# Fitting a minibinder to a Corynebacterium thioesterase

A binder for this site must cover the nonpolar face of a helix while accommodating the charged side chains and exposed loop backbone around it. The target is a thioesterase domain-containing protein from Corynebacterium, and the binder has 68 residues. All structures and binding outcomes here are predictions, with no affinity measurements behind them.

Target sequence: MDTAKEHALLLELIARAAVAPLGEHDLAELNARNVGFDRTLGLRYTRVGADGVTCELDVTEAHLQPAGIVNGGVYAALAESAASLAGMVAAGAPVVGVTNSTDFIAATGSGTLRAVATPVQLGRRTQLWSVEVTRNGKLLSRTTLRTMPART

Starting binder: MSLFEEFENATTAEELRRLADELRDHPDVLAVMVAGVDSDGEFSDSPDDVIVVVVRRDDDGQVVTLTR

Computed backbone of the complex, before any changes:
């Protein structure tokens, strides 16, 4: 029951984001209820609305590959999370990822990563997203990601 | 009974899905979200497992959320 109540609250926040960008209180509620891989990564959402989703990640040792730079998978994961939430807002339903094509452009070993997902095409059956990850305004990765509404 | 009252009183997933479709066209409804979720709160592919969220404007013009 508590788990069901928490998932219902998440869905309510997503539904409200379709109407207007989430305010400060709603973003805090969303981030307080991060679960699964988003929680493991340590990301936080800083903007959620119909026009796109922004999330941020403070790099820690756990994000680094052995050479001391952020593992490429981290960029793909940030992109997946940002675009999937944007997809749910746009679809009014849960979504699944269809493709995630991430180009690694520059490396970093520290700092705050900022991922911004914006719509490229909102089709009837799938949605196409562009996600850019930056650090201090410098482009680190660029993703094209397709989402599709899950069964409803 | 209004569509909102029917939504509040619905007892089956079939009713909720039908009402969600009707509510999408209601002039006071701003958004509808439909998700397959079981009694434990986990996402589910079963047609009997559904949550419907309706964001609407009430008589005072305030935005309120209904969930079933």
């Amino acid at each position: 029951m508590d788990t069901a109540k928490e998932h219902a609250l998440l869905l309510e926040l997503i539904a409200r984001a379709a109407v207007a960008p989430l305010g400060e209180h709603d973003l805090a509620e969303l981030n307080a209820r991060n679960v699964g891989f988003d929680r493991t990564l340590g990301l936080r959402y800083t903007r959620v609305g119909a026009d796109g989703v922004t999330c941020e990640l403070d790099v820690t040792e756990a994000h680094l590959q052995p050479a001391g730079i952020v593992n490429g998978g981290v960029y793909a994961a940030l992109a997946e999370s940002a675009a999937s939430l944007a997809g749910m807002v746009a679809a009014g339903a849960p979504v699944v990822g269809v493709t995630n094509s991430t180009d690694f452009i520059a490396a970093t070993g520290s700092g705050t990563l900022r991922a911004v997902a914006t719509p490229v095409q909102l089709g009837r059956r799938t949605q196409l997203w562009s996600v850019e990850v930056t650090r201090n305004g410098k482009l680190l990765s660029r993703t094209t990601l397709r989402t599709m509404p899950a069964r409803t | 009974m209004s569509l909102f009252e029917e939504f509040e009183n619905a007892t089956t997933a079939e009713e909720l899905r039908r009402l969600a479709d009707e509510l999408r066209d209601h002039p006071d409804v701003l958004a509808v979200m439909v998700a397959g979720v079981d009694s434990d709160g986990e996402f589910s592919d079963s047609p009997d497992d559904v949550i419907v969220v309706v964001v609407r404007r009430d008589d005072d013009g305030q935005v309120v959320t209904l969930t079933r």

Three binder strands lie against the target. On strand 1, M33 and A35 meet target L11 and the loop from G92 to P94, and V34 makes a backbone hydrogen bond to target G92. Strand 2 covers target L11, A15 and V19, and strand 3 reaches target E12.

Every swap is in the binder. Each mutant is built from and compared with the reference, meaning the best design so far.

## The charged rim and strand 1

The first mutant combines D45N, in a loop grazing target R151, with T65K, where threonine rests against target E12. It is much less likely to bind, by the model, and has no reliable bound structure. Lysine might seem a good partner for glutamate, but both swaps make the binder more positive near a site that also carries arginines, which may be unfavorable.

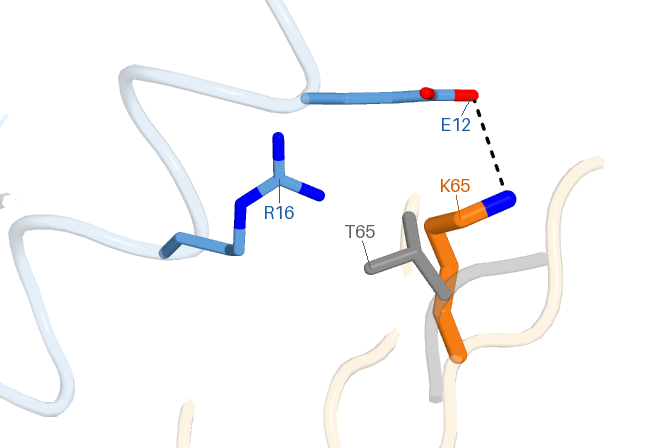
T65K near target E12 and R16, with the old side chain gray, the new one orange and target residues blue. In every panel, a dashed line is a polar contact in that particular model; the text follows the consensus of the predictions, so the two can differ.

E14A in helix 2 and G36L in strand 1 replace residues that have no lasting target contact. This mutant is expected to be a stronger binder and becomes the reference. L36 lies against target R151 and T152, while V34 gains contact with target T152 and V37 with target H7. Leucine probably extends the buried surface, although A14, still clear of the target, could help by favoring its helix.

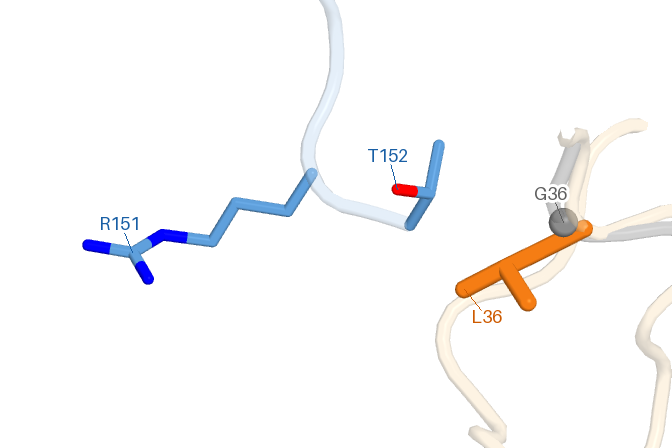
G36L beside target R151 and T152.

A35V enlarges the alanine that sits against target L11 and P94, and L36D replaces the leucine at target R151 and T152. The mutant ranks far worse, and the model cannot place it with confidence. Valine may crowd a tight space, or aspartate may give up nonpolar contact that the nearby arginine cannot compensate for.

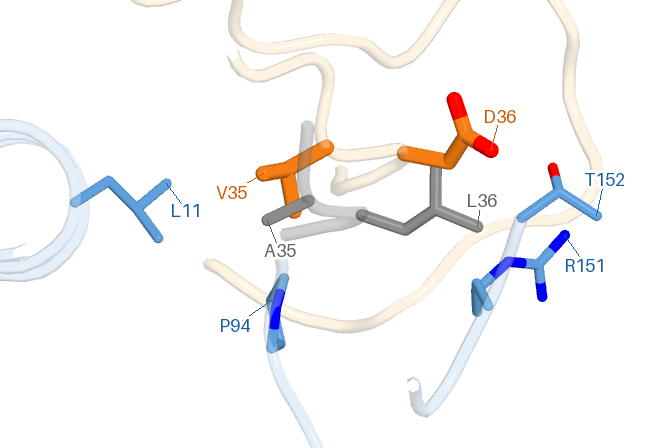
A35V and L36D with target L11, P94, R151 and T152.

## The binder's loops and central strands

Neither E42G, in a loop, nor R56Y, in strand 2, alters a residue in steady contact with the target. The pair ranks better and is carried forward. The new residues make no steady contact either, so the interface offers no direct explanation. Glycine may let the loop settle more easily.

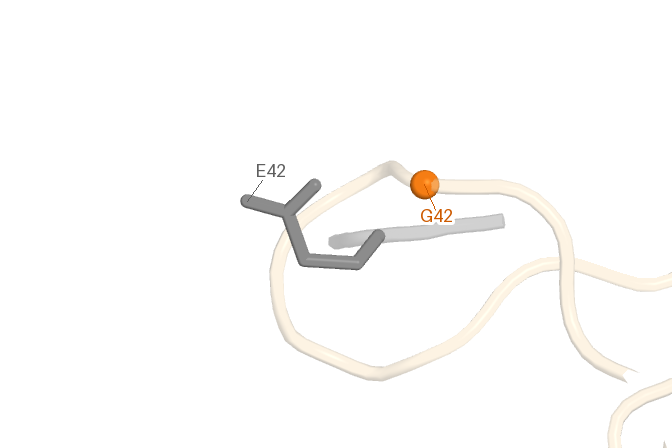
E42G, with no target residue near enough to draw.

M33Y replaces a methionine nestled among target L11, I14, G92 and A93, and V53I enlarges a valine against target L11, E12 and A15. Binding becomes much less likely, by the model, and no dependable complex emerges. Both swaps add bulk in the center, where a rigid ring in particular may not fit the space that flexible methionine fills.

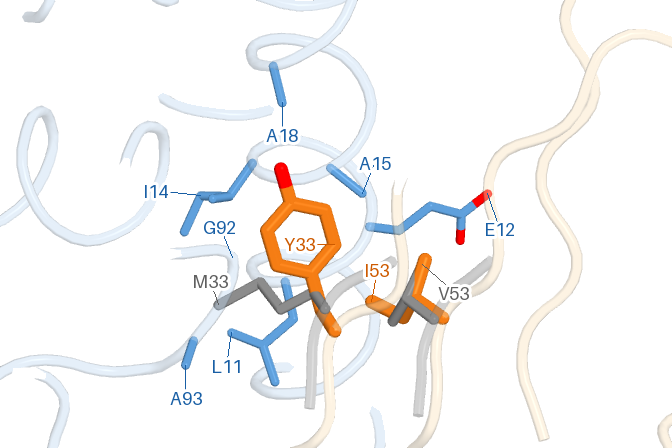
M33Y and V53I amid target L11, E12, I14, A15, A18, G92 and A93.

## Along strand 1

V34T changes the residue that bonds to target G92 and touches T152, while V37I changes the one against target H7. The mutant is expected to be a weaker binder. T34 keeps valine's contacts, but I37 only brushes the histidine. The cost may come from that looser fit or from placing a hydroxyl where a methyl group was.

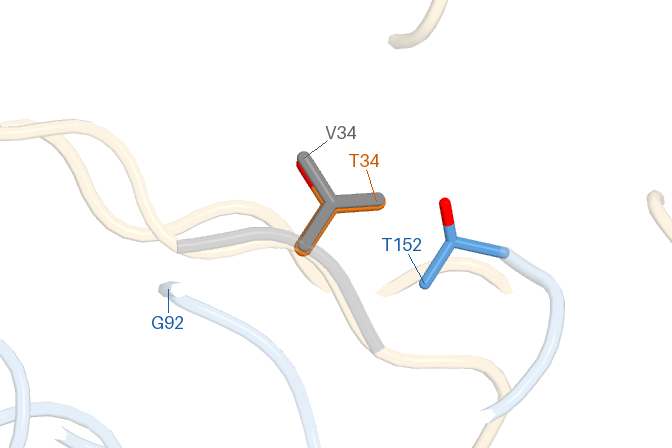
V34T beside target G92 and T152.

A31G removes a methyl group that lightly touches target A15, A18 and V19, and L36V shortens the side chain now resting mainly on target T152. The result ranks far worse, with no trustworthy binding arrangement. Glycine may loosen the strand, and valine may lack leucine's reach.

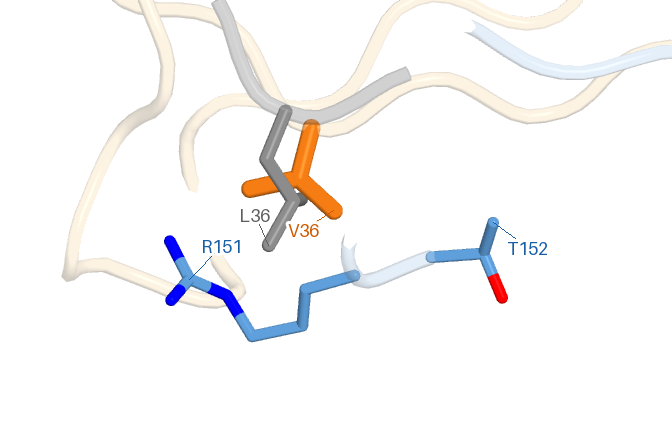
L36V near target R151 and T152.

L36Y puts a ring in place of the leucine on target T152, alongside S39T in a loop that skims target T3. This mutant is less likely to bind, by the model. Y36 lies against target R151 instead, and V34 loses target T152. The D45 backbone gains a hydrogen bond to target R151, while T39 merely grazes target T3 and A4. Contact with the arginine seems a poor exchange for contact with the threonine.

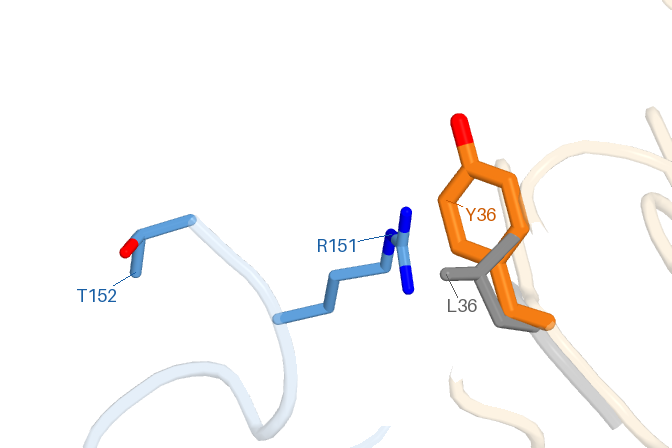
L36Y with target R151 and T152.

A31F greatly enlarges the alanine near target A15, A18 and V19, and V37L replaces the valine on target H7. A much weaker binder is expected, and its placement is uncertain. The ring probably has too little room against the helix, though leucine may also contribute.

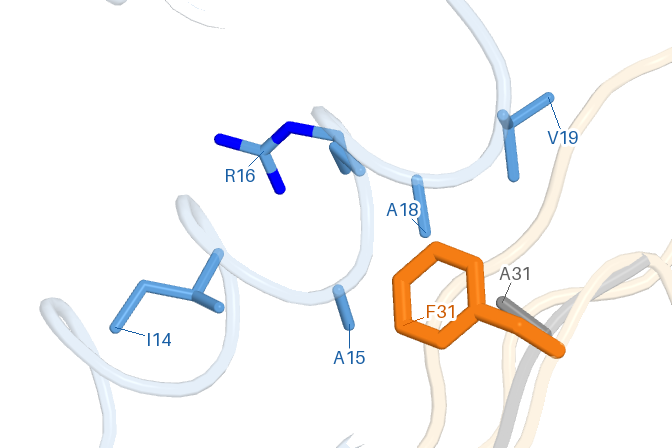
A31F laid onto the earlier design's pose, beside target I14, A15, R16, A18 and V19.

V34I adds a carbon beside target G92 and T152, and V53F replaces the valine over target L11, E12 and A15. The pair ranks far worse and yields no convincing complex. Phenylalanine could hold the sheet away from the helix, but isoleucine cannot be cleared of a role.

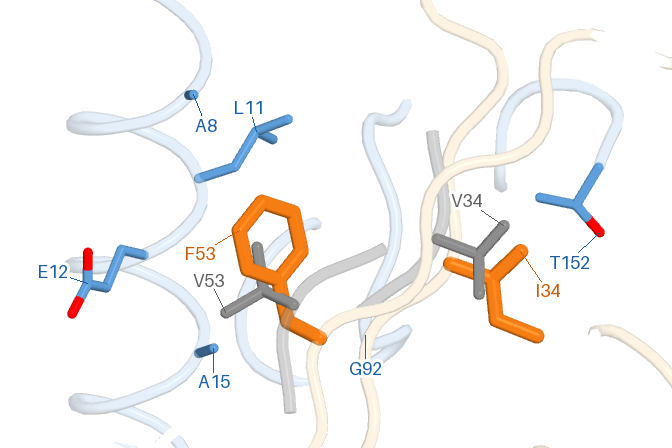
V53F and V34I with target A8, L11, E12, A15, G92 and T152.

V34S and L36M alter both strand 1 side chains that meet target T152. By the model, this mutant is far less likely to bind. S34 keeps the backbone bond to target G92 but loses T152, while M36 touches target R151 and T152. The backbone bond alone appears insufficient, perhaps because serine offers less nonpolar surface and favors a strand less than valine does.

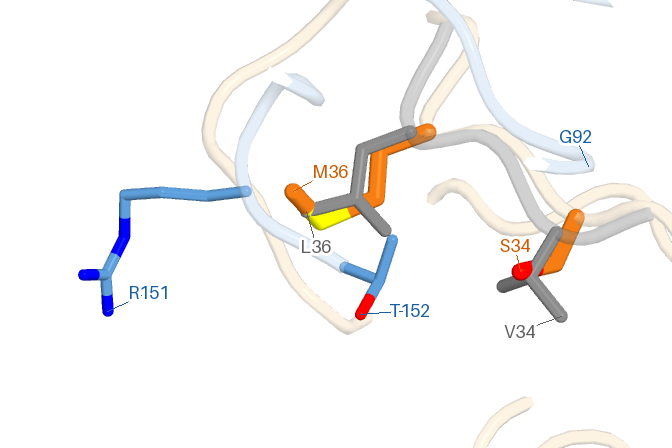
V34S and L36M near target G92, R151 and T152.

## The binder's outer surface and the target's tail

N9R in helix 1 and D49N in strand 2 change positions with no persistent target contact. The mutant is expected to be a stronger binder and takes over as the reference. Both new residues stay off the target, but F43 gains target L11, I51 gains target H7 and A8, and V37 loses target H7. An indirect adjustment of the fit is plausible, though neither swap can be credited alone.

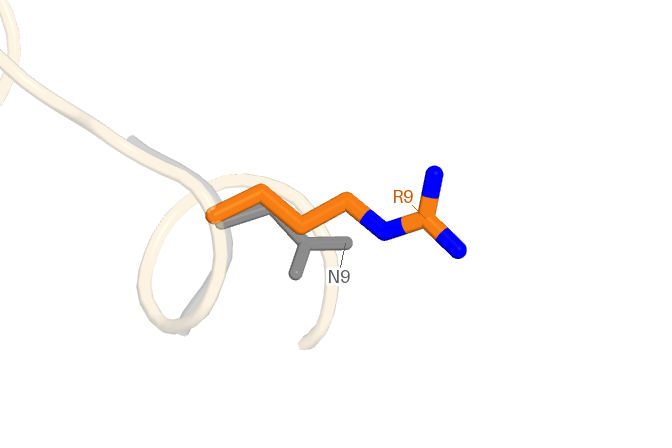
N9R, with no target residue within drawing range.

D25R in helix 2 and P47D in a loop also start from residues without steady contact. The ranking is essentially unchanged, so the reference stays. R25 remains off the target, and D47 just reaches target R151. That arginine also meets binder L36 and the D45 backbone, but lies near the like-charged binder R17, and I51 loses target H7. These gains and losses may cancel.

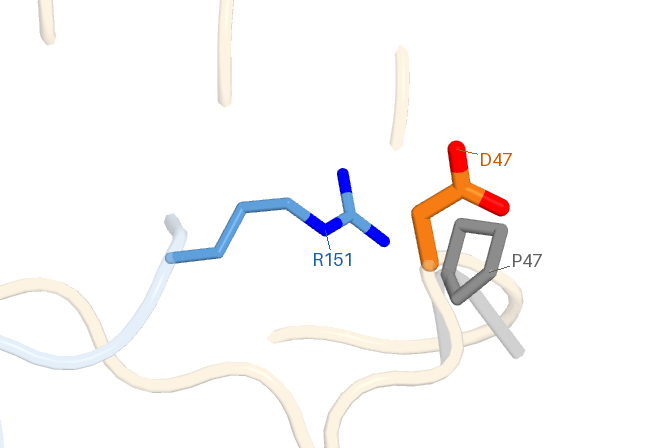
P47D near target R151.

P47D returns with D60S, another loop swap at a position that does not engage the target. Again the mutant ranks about level and is not kept. D47 now forms a salt bridge with target R151, whose contacts with L36 and the D45 backbone recur, as does its proximity to binder R17. An exposed ion pair may be worth little with a repelling charge nearby.

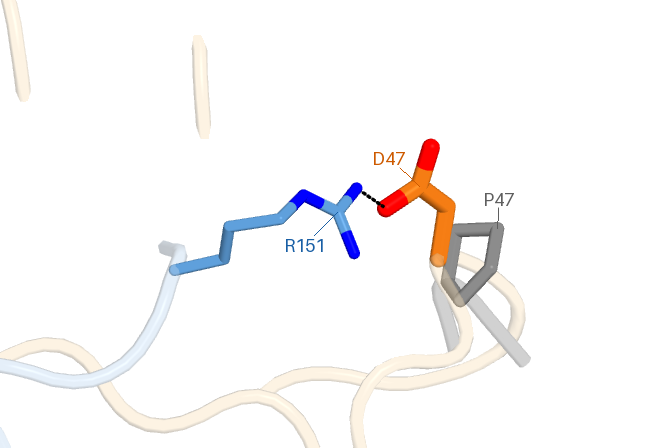
P47D and target R151.

R17E reverses the charge of a helix 2 residue that hydrogen bonds to the backbone of target T152, and V34I enlarges the valine at target G92 and T152. A far weaker binder is expected. E17 forms a salt bridge with target R151, and I34 keeps the bond to target G92. However, L36 shifts to the arginine, all three positions lose target T152, and I51 loses target H7. Once more, engaging the arginine does not seem to make up for what is lost.

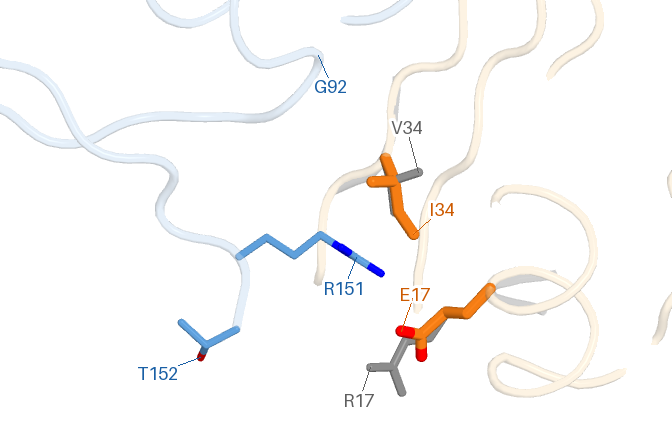
V34I and R17E with target G92, R151 and T152.

## The face of the target helix

G42A adds a methyl group where the loop passes close to target H7 and T3, and V53N replaces the valine on target L11, E12 and A15. The mutant ranks far worse, without a credible bound structure. Burying an amide on a largely nonpolar patch is probably costly, and alanine may restrict the loop.

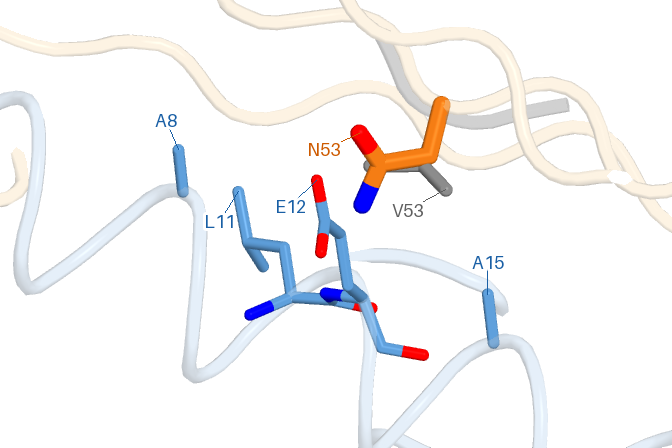
V53N laid onto the earlier design's pose, with target A8, L11, E12 and A15.

A31T enlarges the alanine near target A15, A18 and V19, while L36E puts a charge where leucine meets target T152. The model finds binding far less likely. T31 presses on target A15 and V19, and D40 gains a backbone bond to target A4. E36 scarcely reaches target T152, however, R17 and V34 lose it, and I51 loses target H7. Either added bulk or added charge could unseat the strand.

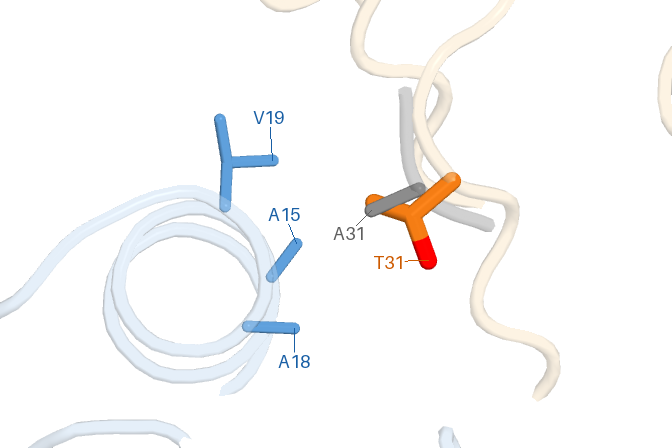
A31T facing target A15, A18 and V19.

F43S removes the ring covering target H7, L11 and P94, and T67Y replaces a threonine hydrogen bonded to target E12. This mutant is expected to be a much weaker binder. S43 makes no lasting contact, and G41 loses its backbone bond to target H7. Y67 lies against target A8 and E12 without the hydrogen bond. The phenylalanine may both bury nonpolar surface and hold its loop in place.

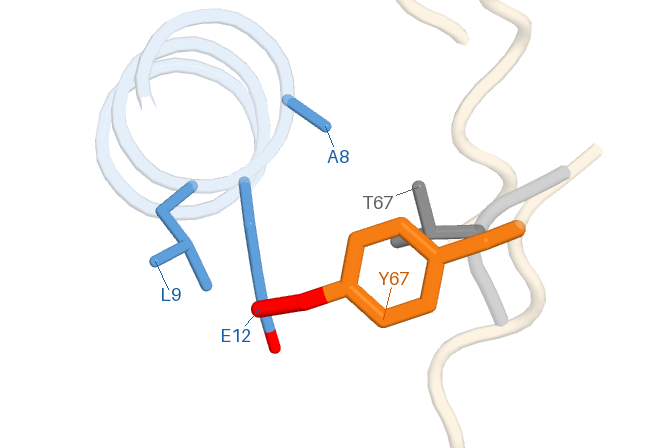
T67Y beside target A8, L9 and E12.

A31V replaces the alanine near target A15, A18 and V19, together with S46D at a loop position without steady contact. The pair ranks far worse. V31 bears on target A15 and D46 stays clear, while V34 loses both its bond to target G92 and its contact with T152. The branched side chain may lever strand 1 away from the target.

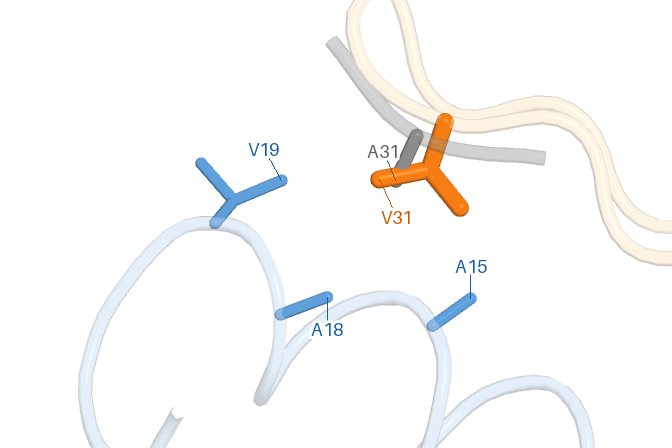
A31V facing target A15, A18 and V19.

## The assembled interface

The best design overall carries N9R, E14A, G36L, E42G, D49N and R56Y. It ranks far better than the start, and its predicted interface is confident. Of the changed residues, only L36 steadily touches the target.

Final binder: MSLFEEFERATTAAELRRLADELRDHPDVLAVMVALVDSDGGFSDSPDNVIVVVVYRDDDGQVVTLTR

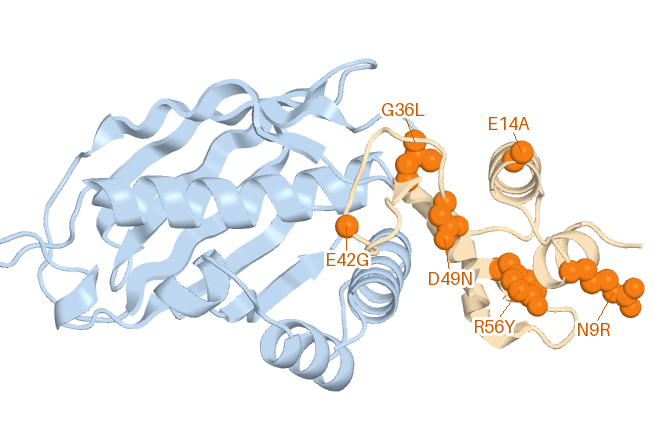
The final complex, with the target pale blue, the binder pale orange and side chains that differ from the start as orange spheres.

## What the predictions favor

Because swaps come in pairs, preferences at single positions remain inferences. The predictions favor a closely fitted nonpolar center: flexible M33 among target L11, I14, G92 and A93, small A35 and aromatic F43 at target L11 and P94, and aliphatic L30, I51, V53 and V55 along the helix. Alanine suits position 31 and valine position 53, since every mutant altering either ranks far worse.

At the edges, they favor V34 bonded through its backbone to target G92, with V34, L36 and R17 together holding target T152. The G41 backbone bonds to target H7, and small, polar T65 and T67 meet target E12.

The changes to avoid are extra bulk against the helix, polar replacements for central nonpolar residues, and acidic side chains at position 36. Salt bridges to target R151 bring no predicted gain in these mutants, and the models give no support for pursuing them at the expense of contact with target T152.